# Editing a minibinder against an Actinomycetes polyketide cyclase

The binder covered a patch of an Actinomycetes polyketide cyclase where a helix rich in leucine and methionine lay beside glycine-containing loops and strands bearing arginines.

Target sequence: MAAIVSNIEIARPPDEVFAYVTDPSRFAEWQDDVVRAEAAGPPVVGSRFTTTRRIGGVERTMTQEVTESSPPRRWAVHGVDGPIRPNVTINVEPLDDGARSRVTFALDFEGHGLGAALVPMVRGMAAKGAPASYRNLKERLETKTS

Starting sequence of the 93-residue minibinder: SEDEEALQDLKAFFKSPKYGLSPAKVNKAVAGQSKLAYKAASKKARKRNAADVKKLNAILKRDAKLAKKGKLTKKQVLDALDFLIPLHRKLNQ

Here is the predicted structure of the unmutated complex.
Amino acid sequence: MAAIVSNIEIARPPDEVFAYVTDPSRFAEWQDDVVRAEAAGPPVVGSRFTTTRRIGGVERTMTQEVTESSPPRRWAVHGVDGPIRPNVTINVEPLDDGARSRVTFALDFEGHGLGAALVPMVRGMAAKGAPASYRNLKERLETKTS
Amino acid sequence: SEDEEALQDLKAFFKSPKYGLSPAKVNKAVAGQSKLAYKAASKKARKRNAADVKKLNAILKRDAKLAKKGKLTKKQVLDALDFLIPLHRKLNQ
Repeated sequence: MAAIVSNIEIARPPDEVFAYVTDPSRFAEWQDDVVRAEAAGPPVVGSRFTTTRRIGGVERTMTQEVTESSPPRRWAVHGVDGPIRPNVTINVEPLDDGARSRVTFALDFEGHGLGAALVPMVRGMAAKGAPASYRNLKERLETKTS
Repeated sequence: SEDEEALQDLKAFFKSPKYGLSPAKVNKAVAGQSKLAYKAASKKARKRNAADVKKLNAILKRDAKLAKKGKLTKKQVLDALDFLIPLHRKLNQ
């Protein structure tokens, strides 16, 4: 299956967008199902962070590892634990001479054990749910006082 | 375990109104997971848990009939999943 790809345009410079969208400590501000996220250091290649998401009244903590980081253009992470592990790529492109940005999210999943059979269901749920988070991201960045 | 986490994830996804998962679709997944758990279990674990396996199979047979009639409820599927999760744990011991 191909990755789930979404594009949004944000009326903010790429450096600002990249810094916000790749900061795990800010994930709960724009991702509705994230209740907390913890990182020991900056989000560079090889660093790990956890996210705790509440779904169906249950909190689930996942560990993710940064696999690519080329500020302000590209960031990628993958899940390193659990039965269903996401692969996420974020690309930020300048628009209007760097006054605005196009952000592209690519999302895919790897299943392990019994989780492999759930991947199609999880993909469908992610495709349905992720746009709300992307709209929240755009709104928060565009309404912030600089 | 990761397999137990997968079952807990299925339960959480089903409970969430955000995704609109049907009882019939989730029940099919529960039945499949039950078969895999039994197949993966040792002979000793199967013997030790034979009564619970029999009870779960009876629940799944009932729920399959209800699904064919369009009468399977969300609660019935959640009850079957709540039975499977601890049984899966015991079958892995």

The binder's first helix ran from target G82, P83 and R85, past R60 and L114, to I55 and M125. The following loop met target M121 and M125, and the second helix returned to target L114.

Every structure and every change in binding came from prediction, not measurement. Each variant was built on, and compared with, the best design up to that point, called the parent sequence.

## Y19->M

Binder Y19, in the loop after the first helix, rested against target M125. With methionine in its place, the variant came out far ahead in the prediction and became the parent sequence.

M19 kept the M125 contact and added target G56. Elsewhere, binder S16 also reached G56, binder E2 gained a hydrogen bond to the target G82 backbone, and binder Q33 met target A117, while binder F13 lost target V122. The flexible side chain may have let the wider interface settle differently.

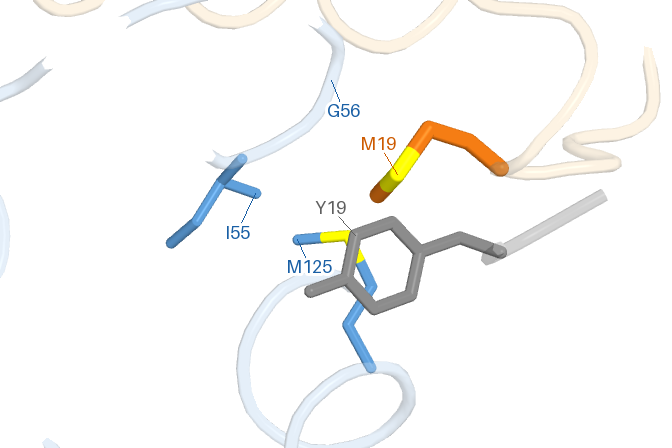
Y19->M near target I55, G56 and M125, with the old side chain gray, the new one orange and target residues blue. These views use one predicted model apiece and draw its polar contacts as dashes; the text follows the consensus of the predictions, so the two can differ.

## E2->I/L7->I/D9->S/L21->P

Binder E2 and D9 formed salt bridges with target R85 and R60, respectively, while binder L7 touched target L114 and binder L21 touched target M121. Replacing all four put the variant far behind in the prediction.

It could not be placed reliably on the target. Removing both acids or stiffening the loop with proline may have contributed, but the effects could not be separated.

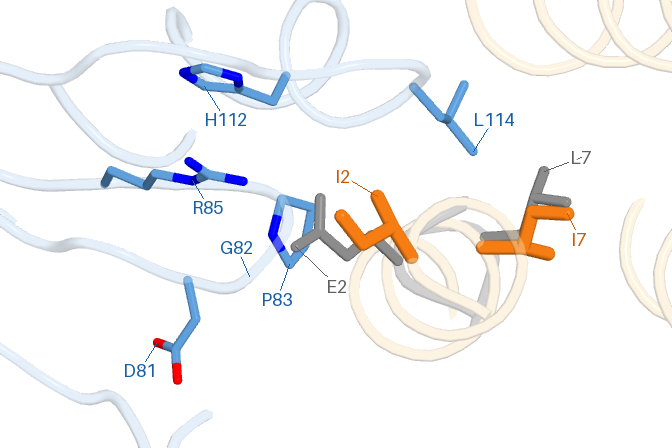
E2->I/L7->I with target G82, P83, R85 and L114.

## F13->M

In the first helix, binder F13 lay against target I55 and M125. The methionine variant came out about level in the prediction and was not kept.

M13 touched the same residues, suggesting that a flexible nonpolar chain could serve here as well as an aromatic ring.

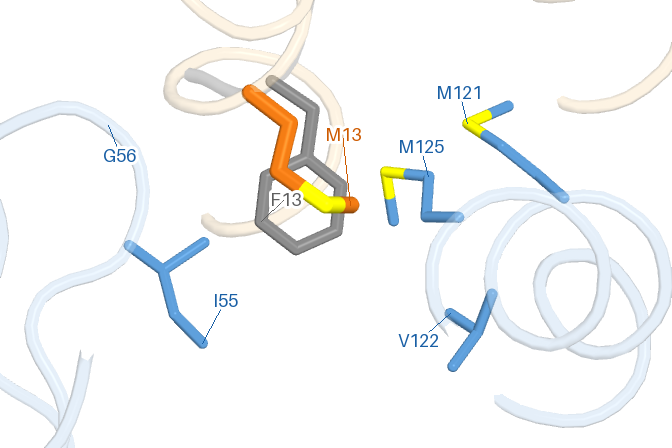
F13->M beside target I55, M121 and M125.

## A6->E

Binder A6, a small residue of the first helix that contacted target P83 and L114, became glutamate. The prediction placed this variant far behind the parent sequence.

No dependable bound arrangement emerged. A longer, charged side chain probably fitted poorly between two nonpolar residues, where it would have had to shed water.

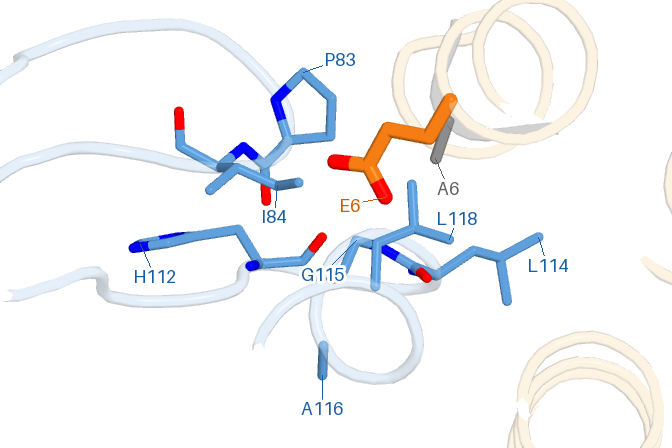
A6->E, overlaid on the parent sequence's pose, near target P83, L114 and L118.

## E5->Q/L7->M/F13->M/M19->Y

Binder E5 touched target P83 and formed a salt bridge with target R60. Of the other edited residues, L7 met target L114, F13 met target I55 and M125, and M19 met target G56 and M125. This combination came out ahead in the prediction, and all four edits entered the parent sequence.

Q5 stayed against R60 and P83 without the salt bridge, and M7 and M13 kept their predecessors' partners. The restored Y19 touched M125 and now hydrogen-bonded to the G56 backbone. Binder D9 added packing against R60 and binder L21 reached M125, while binder S16 left G56. No single edit could be credited. Because replacing Y19 had helped earlier, the best residue there may have depended on its neighbours.

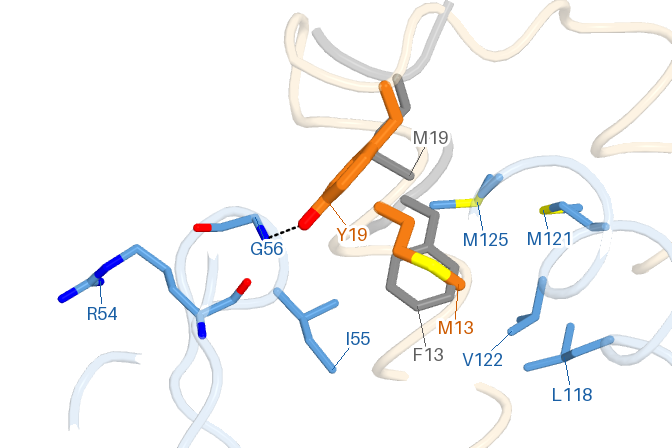
F13->M/M19->Y with target I55, G56, M121 and M125.

## Q8->D

Binder Q8, in the first helix, only grazed target R60. Aspartate left the prediction essentially unchanged, and the parent sequence stood.

D8 was equally peripheral to R60. Its negative charge apparently offered little without the geometry for a salt bridge.

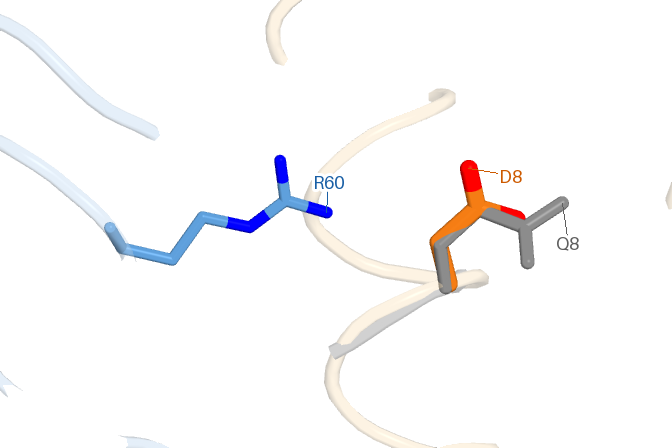
Q8->D and target R60.

## Q33->H

From the second helix, binder Q33 hydrogen-bonded to the backbone of target L114 and lay against both L114 and A117. The histidine variant fell far behind in the prediction.

H33 still touched L114 but lost the hydrogen bond and the A117 contact. Binder A6 and M7 also lost L114, with M7 shifting to target L118, and binder Q5 left target P83. The rigid ring probably could not reproduce the reach of glutamine's amide, disturbing how both helices sat.

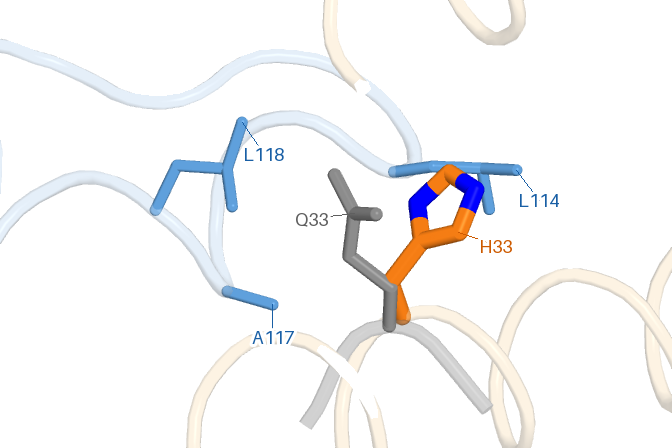
Q33->H next to target L114, A117 and L118.

## A6->Y

Tyrosine replaced binder A6, whose methyl group sat by target P83 and L114. In the prediction, the result came out far behind.

The variant's position on the target was uncertain. Since an uncharged ring fared poorly, as glutamate had, size was a plausible shared cause.

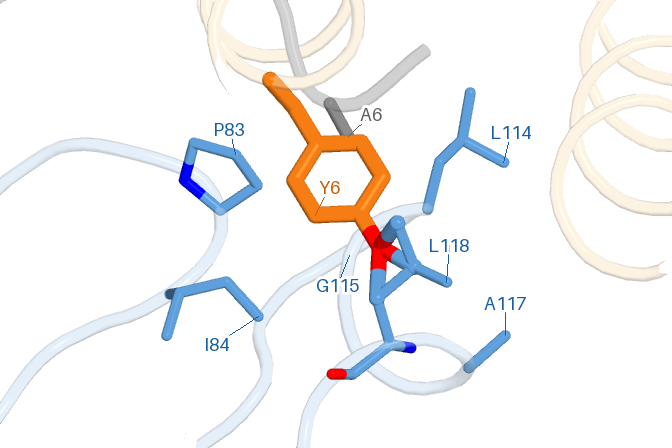
A6->Y among target P83, L114, G115 and L118.

## Y19->L/K25->L/A29->V/A37->N

Binder Y19 engaged the target G56 backbone and M125. In the binder's second helix, K25 touched target M121, A29 skimmed target A117, L118 and M121, and A37 met target L114. Together, the edits left the variant far behind in the prediction.

The modelled complex was too uncertain to assign contacts. Leucine could not have made tyrosine's side-chain hydrogen bond, and asparagine brought a polar group to a nonpolar contact, but any of the four edits could have been responsible.

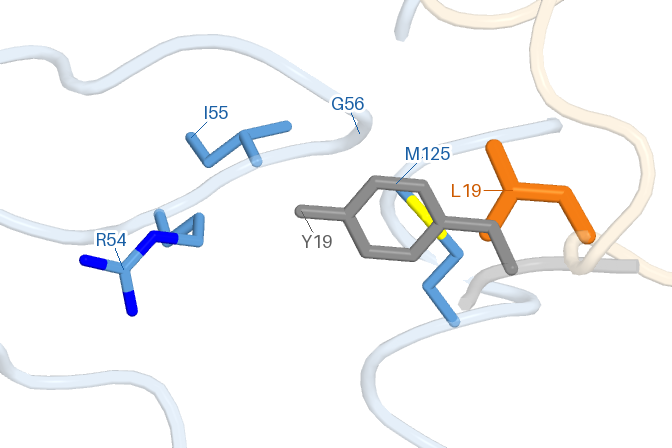
Y19->L near target I55, G56 and M125.

## A37->M

Binder A37, in the second helix and in contact with target L114, was lengthened to methionine. Variant and parent sequence finished roughly even in the prediction, so alanine stayed.

M37 made only marginal contact with L114, suggesting that the added length was accommodated without contributing to the interface.

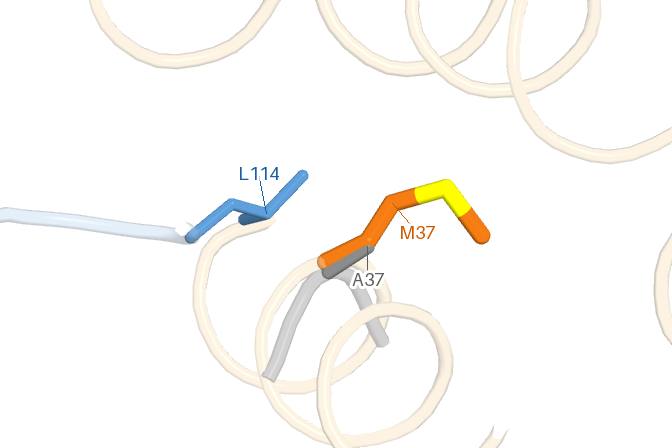
A37->M beside target L114.

## E2->Y

At the start of the first helix, binder E2 paired with target R85 and hydrogen-bonded to the target G82 backbone. Tyrosine sent the design far behind in the prediction.

Y2 lay along target D81, G82 and P83 but made neither polar interaction. The second helix also lost contacts with target A117 and M121. Contact through a ring apparently could not replace the anchoring that glutamate provided.

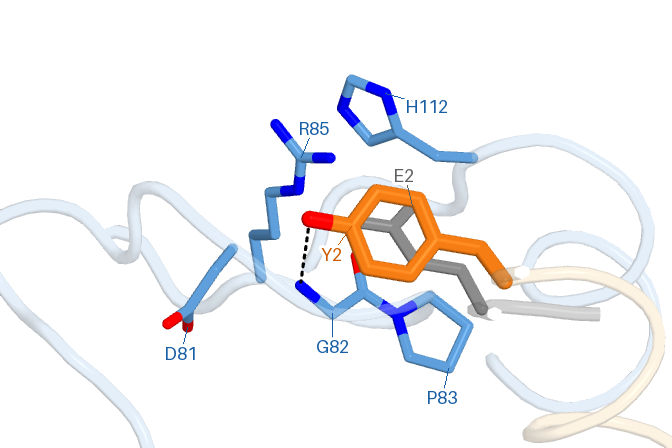
E2->Y with target D81, G82, P83 and R85.

## A6->I

This edit put branched, nonpolar isoleucine where binder A6 met target P83 and L114. The variant came out far behind the parent sequence in the prediction.

I6 kept both contacts and added target G115 and L118. However, binder E2 lost its salt bridge to target R85, and binder Q5 lost P83. The extra bulk probably displaced the start of the helix, consistent with the other large residues tried here.

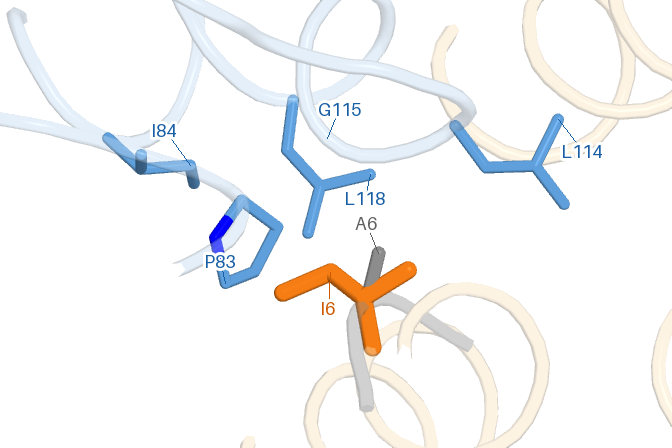
A6->I amid target P83, L114, G115 and L118.

## L21->F

Binder L21 reached from the loop to target M121 and M125. Phenylalanine came out neither ahead nor behind in the prediction and was not adopted.

F21 contacted both methionines, while binder M13 gained target M121 and binder L36 lost target A117. The pliable methionine surface seemed to accept either nonpolar shape.

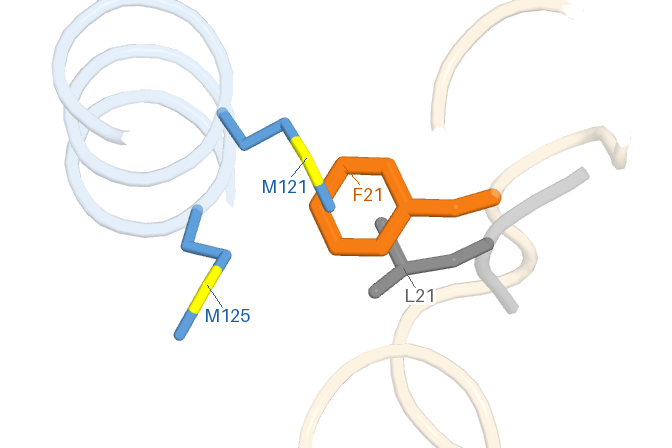
L21->F alongside target M121 and M125.

## H88->L

Binder H88 touched target L114 from the fourth helix. Changing it to leucine put the variant far behind in the prediction.

L88 scarcely reached L114. Binder A6 and M7 lost that residue too, M7 gained target L118, and binder Y19 lost its hydrogen bond to target G56. Histidine may have helped position the surrounding helices, although the contacts did not show how.

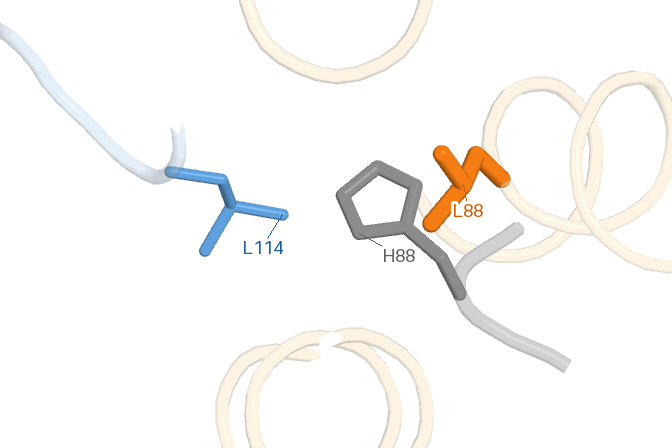
H88->L and target L114.

## M7->L/D9->S/A29->P/Q33->M

Binder M7 touched target L114, and binder D9 formed a salt bridge with target R60. Binder A29 lay at the fringe of target A117, L118 and M121, and binder Q33 hydrogen-bonded to the L114 backbone. With all four replaced, the variant came out behind in the prediction.

L7 kept L114, P29 met M121, and M33 lay against L114, A117 and L118. The salt bridge disappeared, as did the hydrogen bonds from binder positions 19 and 33. New nonpolar contacts seemingly failed to offset these polar losses, though no edit was tested alone.

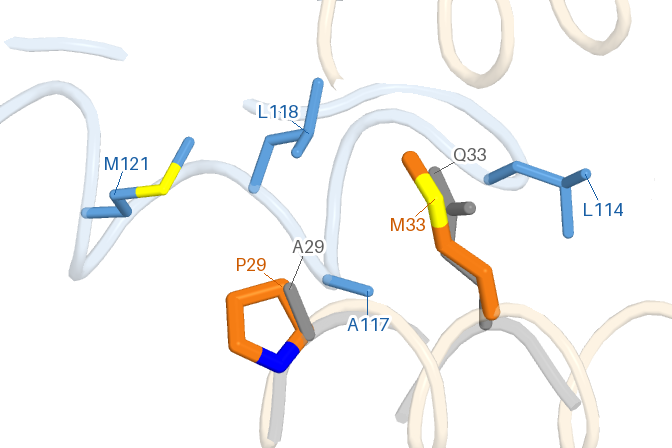
A29->P/Q33->M with target L114, A117, L118 and M121.

## L10->F

Midway along the first helix, binder L10 sat against target L118 and M121. The prediction put the phenylalanine variant far behind.

No trustworthy binding mode was found. The ring may have been too broad for the space between the binder and target helices.

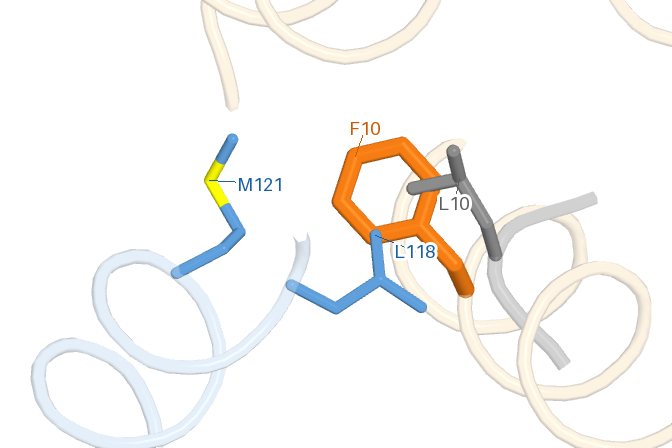
L10->F near target L118 and M121.

## The final design and what the target favored

The best design carried E5->Q/L7->M/F13->M, with position 19 back at its original tyrosine. It came out far ahead of the start in the prediction, and its interface was modelled with confidence.

Final sequence: SEDEQAMQDLKAMFKSPKYGLSPAKVNKAVAGQSKLAYKAASKKARKRNAADVKKLNAILKRDAKLAKKGKLTKKQVLDALDFLIPLHRKLNQ

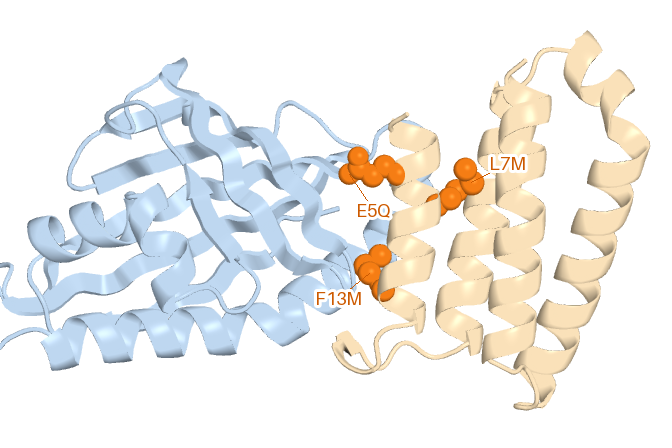
The whole final complex, with the target pale blue, the binder pale orange and the E5->Q/L7->M/F13->M side chains as orange spheres.

The predictions favored a binder that surrounded target L114, using D3, A6, M7, Q33, L36, A37 and H88, and covered target I55, L118, M121 and M125 with nonpolar side chains. Fit appeared strict at binder positions 6, 10 and 88, where alanine, leucine and histidine were preferred. There was more latitude at 13 (phenylalanine or methionine), 21 (leucine or phenylalanine), 8 and 37. Position 19 suited methionine or tyrosine, apparently depending on context.

The predictions also favored precise polar anchors: glutamate at binder position 2 for target R85 and G82, and glutamine at 33 for the target L114 backbone. Aspartate at 9, paired with target R60, may also have mattered, but it was only replaced alongside other edits. The changes to avoid were enlarging position 6, putting a ring at 10 or leucine at 88, and trading these anchors for more nonpolar contact.